# Residue by residue: a nanobody against an actinomycete ester cyclase

The target was an ester cyclase from Actinomycetes. The site lay mostly on its β-strands, where hydrophobic side chains sat beside small polar ones.

Target sequence: MTTTEQNLRTARAWLLDAFNNHRVEAVPDYISEHYINVGTTALTGHEAGRAVIAQADMWAPDRHIDIRYLTATDDVVMVLFTLSGTHSGTFQDIPATGRRFSVWMSDVFRFDDAGKMIEGWVIGKGDLRAALADQSH

Starting nanobody (VHH): QVQLQESGGGLVQPGGSLRLSCAASGSISSIYFVGWYRQAPGKQREPVAISLSPSNTHYAEPVKGRFTISRDNAQNKVYLQMNSLKPEDTAVYYCWLLLKGGIGVSWGQGTQVTVSS

Modelled complex:
Amino acid sequence: MTTTEQNLRTARAWLLDAFNNHRVEAVPDYISEHYINVGTTALTGHEAGRAVIAQADMWAPDRHIDIRYLTATDDVVMVLFTLSGTHSGTFQDIPATGRRFSVWMSDVFRFDDAGKMIEGWVIGKGDLRAALADQSH
Amino acid sequence: QVQLQESGGGLVQPGGSLRLSCAASGSISSIYFVGWYRQAPGKQREPVAISLSPSNTHYAEPVKGRFTISRDNAQNKVYLQMNSLKPEDTAVYYCWLLLKGGIGVSWGQGTQVTVSS
């Protein structure tokens, strides 16, 4: 199995096995202790990974990820997916609405030589916020 | 602070073409990710085309074969070439760039594309 194939497998398992299945204990299997989630929090390393699962457990414990596209170039993986669930707790400053949501999200991960995610970027948090705050026109 | 500007939209007849531009202030010589998204009135923003490189690009099914992402590092721009436009392509188009150094440059005000006969 090539390094690129390993990185694809790791990114998939992070989303489907760890994040979606509430497996905070699995974070070190996927995420470097030096991990940075660029532009989102001050938390780094395994704490950042544990926090994203814990927060999602609060506002969307029934969450489901449907991966639509997964590819890699060099040490970077891109994942396009939908995130769905019930808005059951506070997300940022938006109190629970009880409504179903489904939004497009993209994650981009860079991997280190040990096959762990070391940098991550999340695209679509604003769209998630908008979907939870406003029902449209 | 890095700013992002979409441009190149307009009114066009079905079958026509437009080229959208996405420019970020500063250097974009090392773009990790380009995403073009669109939002039609009353709908959620949806991906149209996303790319890590020219060879690793995903196009939404309705636009495959008609839309193409390209880059011009000398001008710090990325483009979306839209051919064979249809009324259902009417939307505000947005881009997102992820630059080397971990700077994500998200949505500007967008550029309106209107396809009508």
């Amino acid at each position: 199995m090539t390094t690129t194939e390993q990185n694809l497998r790791t990114a998939r398992a992070w989303l489907l096995d760890a994040f979606n299945n509430h497996r905070v204990e699995a974070v070190p299997d996927y995420i470097s202790e030096h991990y940075i989630n660029v532009g989102t929090t001050a938390l780094t390393g395994h704490e950042a990974g544990r926090a994203v699962i814990a927060q999602a457990d609060m506002w969307a414990p029934d969450r489901h990820i449907d991966i639509r596209y997964l590819t890699a170039t060099d040490d970077v993986v891109m994942v396009l997916f939908t995130l769905s669930g019930t808005h059951s707790g506070t997300f940022q400053d938006i109190p629970a609405t009880g409504r179903r949501f489904s939004v497009w999200m993209s994650d981009v991960f860079r991997f280190d030589d040990a096959g762990k995610m070391i940098e991550g970027w999340v695209i679509g948090k604003g769209d998630l916020r908008a979907a939870l705050a406003d029902q449209s026109h | 602070q890095v700013q992002l500007q979409e441009s190149g939209g307009g009114l066009v007849q079905p079958g026509g073409s437009l080229r959208l531009s996405c420019a970020a202030s500063g250097s974009i010589s090392s773009i990790y990710f380009v995403g073009w998204y669109r939002q039609a009135p009353g709908k959620q923003r949806e991906p149209v085309a996303i790319s890590l490189s020219p060879s690793n690009t995903h196009y939404a099914e309705p636009v495959k074969g008609r839309f193409t992402i390209s880059r011009d590092n000398a001008q710090n721009k990325v483009y979306l070439q839209m051919n064979s436009l249809k009324p259902e392509d009417t939307a505000v188009y947005y881009c997102w760039l992820l630059l080397k150094g971990g700077i994500g440059v998200s949505w500007g005000q967008g550029t309106q594309v209107t396809v009508s006969s």

All structures and binding outcomes here came from computation, not measurement. Numbering is sequential along each chain, with no antibody scheme.

Initially, the binder's CDRs covered a patch around target Met78, Leu80 and Ile123, while its framework reached target Trp104 and Asp127. Each round modified the baseline, the best design so far, and only favored replacements were carried forward. Residues below are the binder's unless labelled as the target's.

## Round 1: p.Asn56Ala/p.His58Tyr

In CDR2, Asn56 hydrogen-bonded to target Thr71, Thr73 and the Ala72 backbone, while His58 rested on target Tyr69. The pair was predicted to improve binding and became the baseline.

Ala56 kept only its packing against target Thr71, but Tyr58 spanned target Tyr69 and Leu80. The larger ring may have outweighed the lost hydrogen bonds, though neither replacement was tested alone.

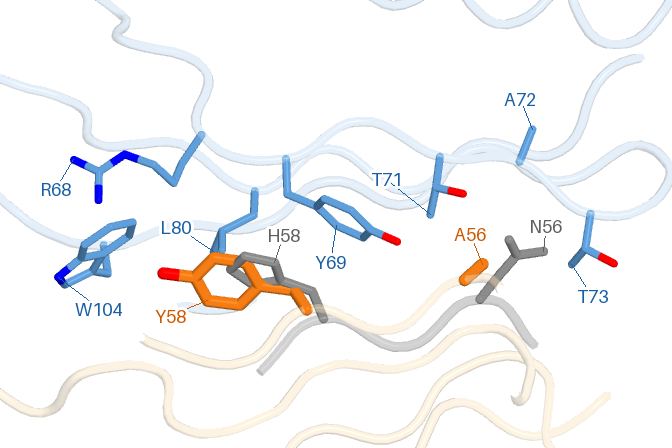
Replacements p.Asn56Ala/p.His58Tyr near target Tyr69, Thr71 and Leu80, with old side chains gray, new ones orange and target residues blue. These views use one predicted model apiece and draw its polar contacts as dashes; the text goes by what most predictions agree on, which may be fewer bonds.

## Round 2: p.Phe33Leu/p.Tyr58Leu

Phe33 in CDR1 contacted target Met78 and Val108, and Tyr58 covered target Tyr69 and Leu80. The calculation strongly disfavored the leucines and gave no reliable pose. Hydrophobicity alone may not have substituted for broad aromatic faces.

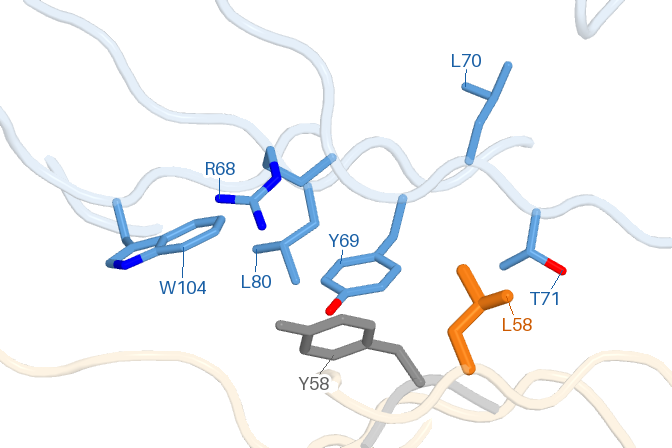
Replacement p.Tyr58Leu beside target Tyr69 and Leu80.

## Round 3: p.Leu52Pro

Leu52 in CDR2 lay against target Thr71, Ala72, Thr73 and Met78. Proline was predicted to impair binding severely, leaving the binder's placement uncertain. It restricts the backbone and lacks an amide hydrogen, so it probably distorted CDR2.

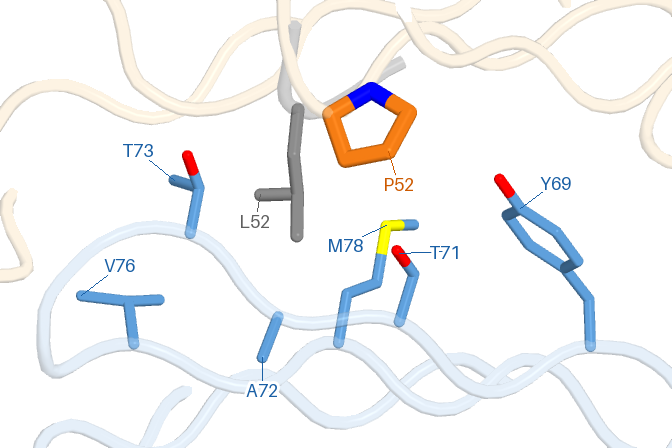
Replacement p.Leu52Pro near target Thr71, Thr73 and Met78.

## Round 4: p.Ala56Trp/p.Leu98Lys

Ala56 touched target Thr71, while Leu98 in CDR3 met target Val108 and Trp121. This combination was heavily disfavored, and no convincing complex emerged. Tryptophan might have crowded the target strand, or lysine might have buried a charge.

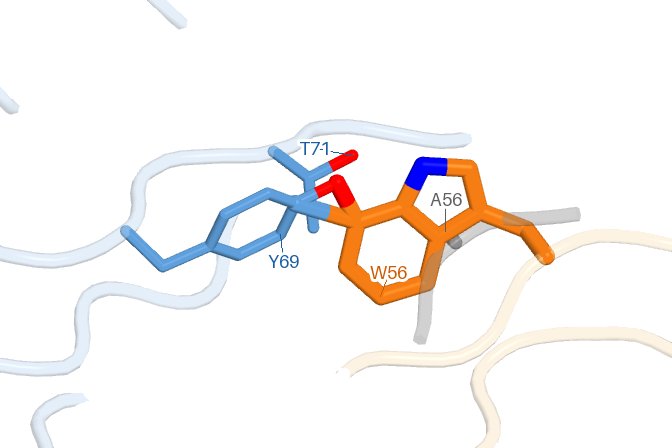
Replacement p.Ala56Trp beside target Tyr69 and Thr71.

## Round 5: p.Tyr58Arg/p.Gly101Val

Tyr58 sat on target Tyr69 and Leu80, whereas Gly101 in CDR3 had no persistent partner. Predicted binding was greatly impaired.

Arg58 instead contacted target Thr71 and hydrogen-bonded to the target Leu70 backbone, and Val101 remained unengaged. Lost aromatic packing was a plausible cause, although valine could also have strained the loop.

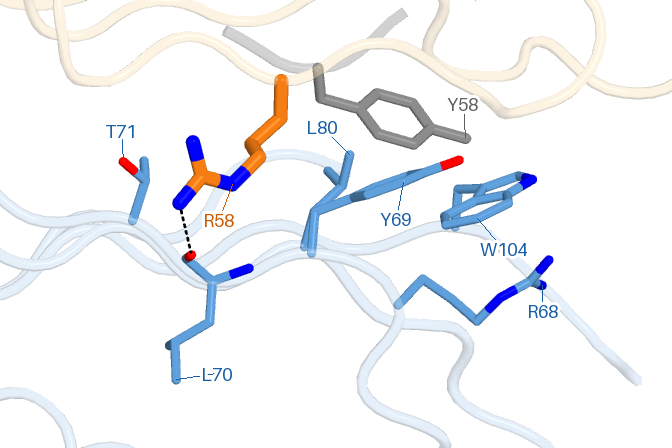
Replacement p.Tyr58Arg among target Tyr69, Leu70, Thr71 and Leu80.

## Round 6: p.Ile50Tyr/p.Gly102Gln

Ile50 in CDR2 nestled against target Met78 and Leu80, and Gly102 in CDR3 grazed target Val38 and Trp121. The pair was strongly disfavored by the calculation, with no dependable pose. Tyrosine may have been too bulky, or CDR3 may have needed glycine's flexibility.

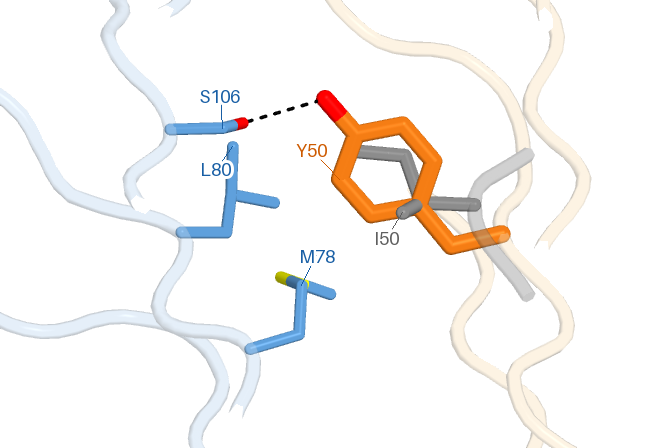
Replacement p.Ile50Tyr near target Met78 and Leu80.

## Round 7: p.Leu52Met/p.Ile103Leu

Leu52 contacted target Thr71 through Thr73 and Met78, while Ile103 in CDR3 brushed target Trp121. These replacements were predicted to impair binding.

Met52 kept the strand contacts but lost target Met78, and Leu103 remained peripheral. That loss may have mattered in this baseline, but the two effects could not be separated.

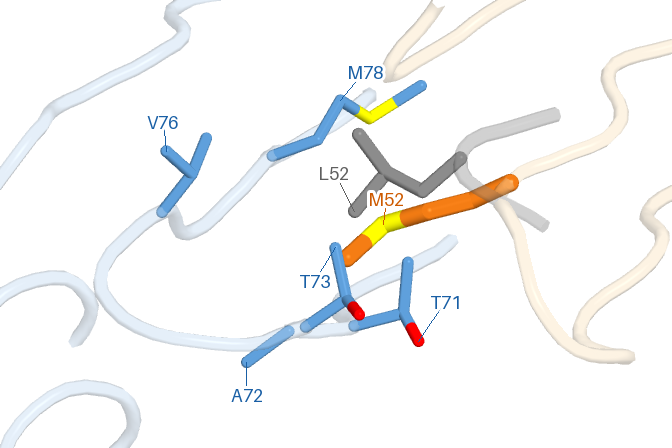
Replacement p.Leu52Met alongside target Thr71, Thr73 and Met78.

## Round 8: p.Tyr32Arg/p.Leu98Glu

Tyr32 in CDR1 leaned on target Val76, and Leu98 on target Val108 and Trp121. The calculation disfavored the variant by a wide margin and could not place it reliably. Both replacements brought charge to nonpolar surfaces, where shedding water was probably costly.

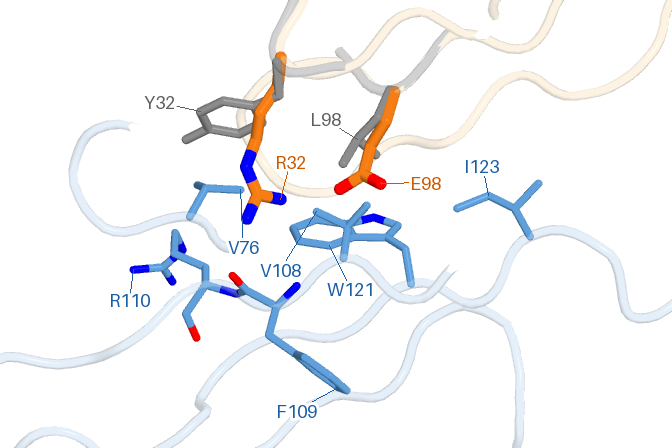
Replacements p.Tyr32Arg/p.Leu98Glu laid onto the baseline pose, near target Val76, Val108 and Trp121.

## Round 9: p.Ala56Val/p.Tyr58Gly

Ala56 adjoined target Thr71, and Tyr58 bridged target Tyr69 and Leu80. Binding was predicted to be sharply impaired, and the pose was unresolved. Removing the ring seemed the likelier cause, though branched valine could have contributed.

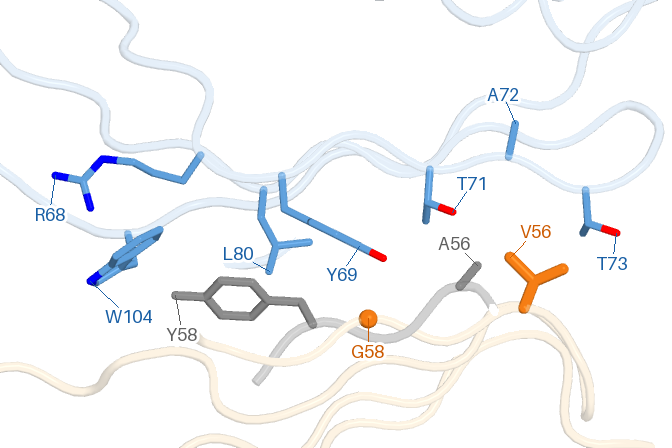
Replacements p.Ala56Val/p.Tyr58Gly near target Tyr69, Thr71 and Leu80.

## Round 10: p.Leu98Trp

Leu98 rested against target Val108 and Trp121. Tryptophan was favored by the calculation and entered the baseline.

Trp98 kept those partners and added target Val76, suggesting fuller coverage of the hydrophobic patch. Elsewhere, Tyr32 gained packing with target Thr73 and a hydrogen bond to target Asp74. Phe33 reached target Thr71 as Leu52 and Ala56 lost it.

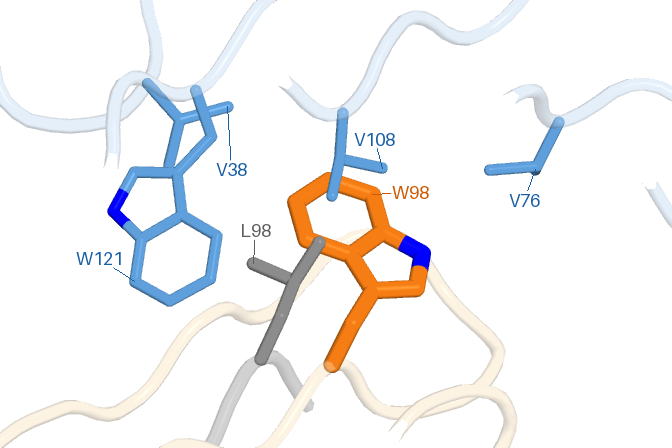
Replacement p.Leu98Trp among target Val76, Val108 and Trp121.

## Round 11: p.Phe33Tyr/p.Gly104Tyr

Phe33 now contacted target Thr71, Val76 and Met78, while Gly104 in CDR3 skimmed target Trp121. The tyrosines were predicted to impair binding greatly.

Tyr33 met target Met78, Val108 and Ile123, and Tyr104 settled against target Trp121, but Tyr32 and framework Tyr37 lost hydrogen bonds to target Asp74 and Ser106, respectively. The added bulk may have displaced neighboring interactions.

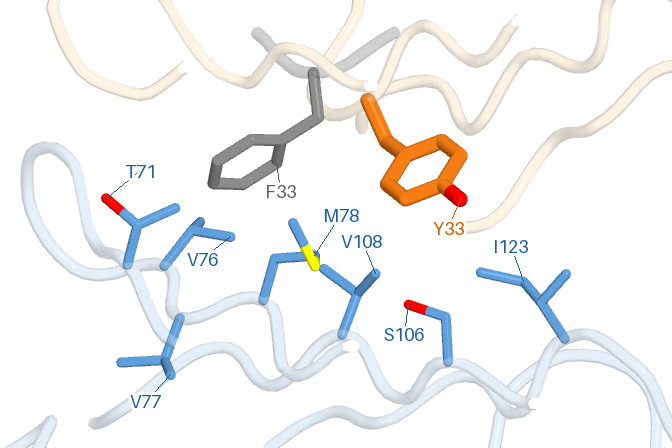
Replacement p.Phe33Tyr near target Met78, Val108 and Ile123.

## Round 12: p.Tyr58Gln/p.Leu97Ile

Tyr58 still covered target Tyr69 and Leu80, and Leu97 in CDR3 only grazed target Trp121. The calculation heavily disfavored this pair, yielding no trustworthy arrangement. Glutamine probably substituted poorly for the ring, although an effect of isoleucine on loop shape remained possible.

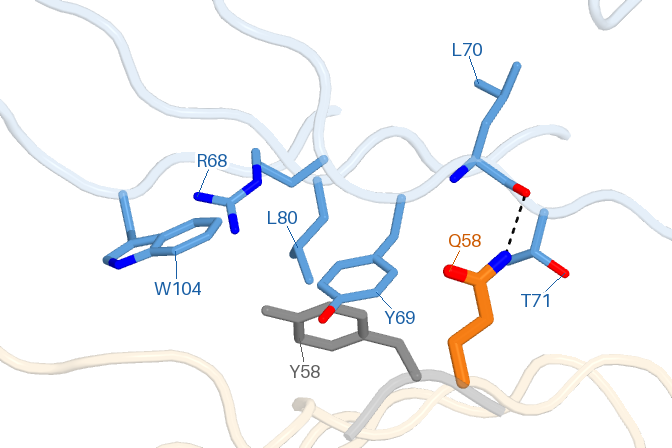
Replacement p.Tyr58Gln beside target Tyr69 and Leu80.

## Round 13: p.Tyr58Lys/p.Trp96Leu

Tyr58 lay across target Tyr69 and Leu80, and Trp96 in CDR3 across target Met78, Trp121 and Ile123. A large impairment of binding was predicted.

The pose shifted, with Lys58 losing target Leu80 and Leu96 losing target Met78. Reduced coverage of this hydrophobic center may have explained the result.

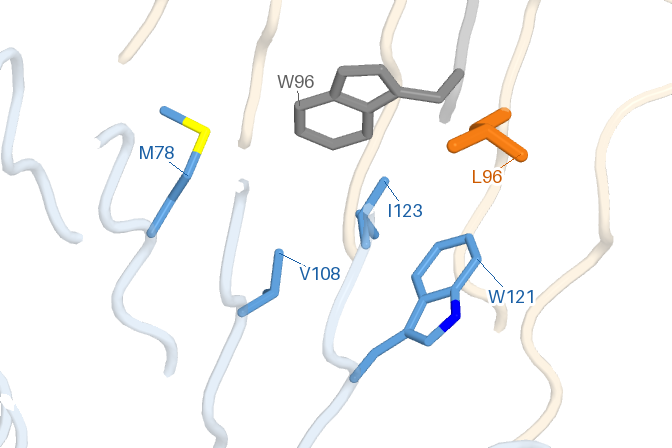
Replacement p.Trp96Leu near target Met78, Trp121 and Ile123.

## Round 14: p.Tyr32Thr/p.Ile50Val

Tyr32 touched target Thr73 and Val76 and hydrogen-bonded to target Asp74, while Ile50 met target Met78 and Leu80. The variant was strongly disfavored and lacked a credible pose. The shorter side chains perhaps could not reach their partners.

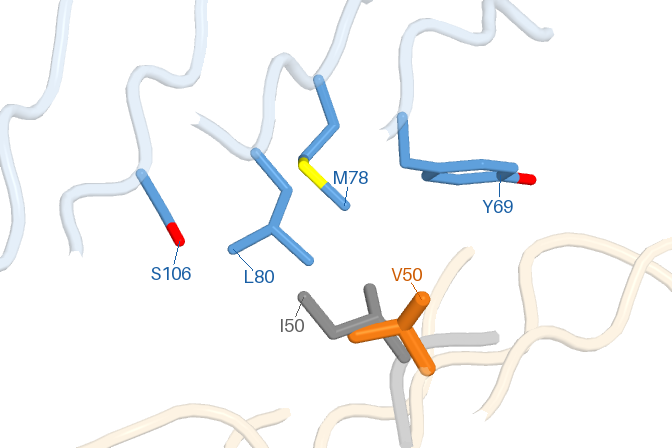
Replacement p.Ile50Val beside target Met78 and Leu80.

## Round 15: p.Leu52His/p.Ala56Asn

By now Leu52 contacted only target Thr73, and the Ala56 backbone hydrogen-bonded to target Tyr69. The calculation favored the pair, and both were kept.

His52 stayed against target Thr73, while the restored Asn56 added side-chain hydrogen bonds to target Tyr69 and Thr71. Polar groups plausibly suited this hydroxyl-rich edge. Asparagine had been removed in a favored pair earlier, so its value may have depended on its neighbors.

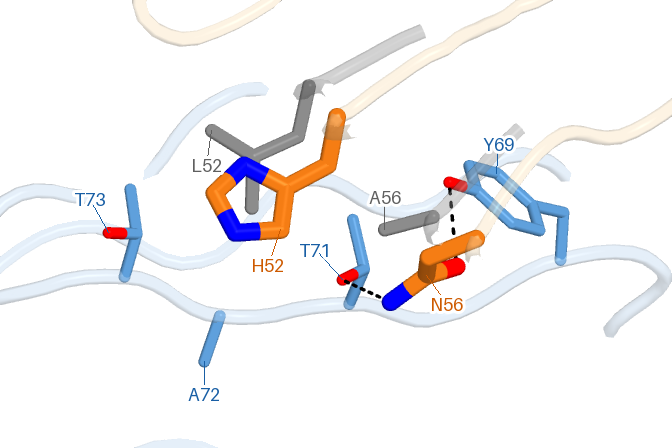
Replacements p.Leu52His/p.Ala56Asn along target Tyr69, Thr71 and Thr73.

## Round 16: p.Trp96Met/p.Trp98Leu

Trp96 contacted target Met78, Trp121 and Ile123, and Trp98 contacted target Val76, Val108 and Trp121. Together, the replacements were predicted to improve binding and were retained.

Met96 kept only target Ile123, and Leu98 kept target Val108 and Trp121. Tyr32 traded target Thr73 and Asp74 for target Trp121, and Asn56 regained its hydrogen bond to the target Ala72 backbone. The contacts did not clearly explain the gain. Flexible methionine might have eased crowding, but it was never tested alone.

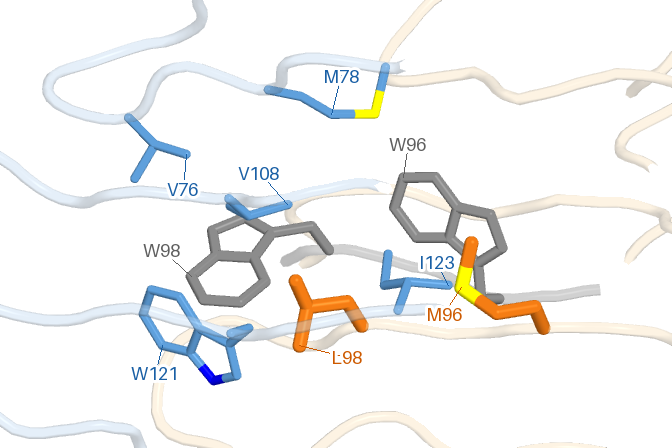
Replacements p.Trp96Met/p.Trp98Leu near target Val108, Trp121 and Ile123.

## What the predictions favored

Round 16 gave the best design overall: QVQLQESGGGLVQPGGSLRLSCAASGSISSIYFVGWYRQAPGKQREPVAISHSPSNTYYAEPVKGRFTISRDNAQNKVYLQMNSLKPEDTAVYYCMLLLKGGIGVSWGQGTQVTVSS

Its net changes were p.Leu52His/p.His58Tyr/p.Trp96Met, and it was predicted to improve binding greatly over the start, with a confidently modelled interface.

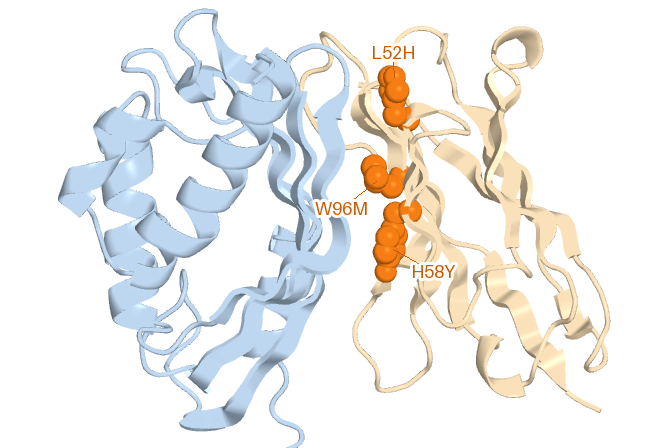
The whole final complex, with the target pale blue, the binder pale orange and side chains differing from the start as orange spheres.

The predictions favored a hydrophobic center: Phe33 and Ile50 over target Met78, Tyr58 across target Tyr69 and Leu80, Met96 on target Ile123, and leucine or tryptophan at 98 against target Val108 and Trp121. Tryptophan was preferred there alongside Trp96, while the best design paired Leu98 with Met96. Framework Pro47 and Trp107 extended this packing.

At the rim, the favored design was polar. His52 and Asn56 hydrogen-bonded along target Tyr69 to Thr73, and Arg45 and Lys100 formed salt bridges with target Asp127 and Asp74, respectively.

The calculation argued most directly against proline at 52. It also disfavored variants with nonaromatic residues at 58, charges at 98, or resized side chains at 32, 33 and 50, although those warnings all came from paired replacements.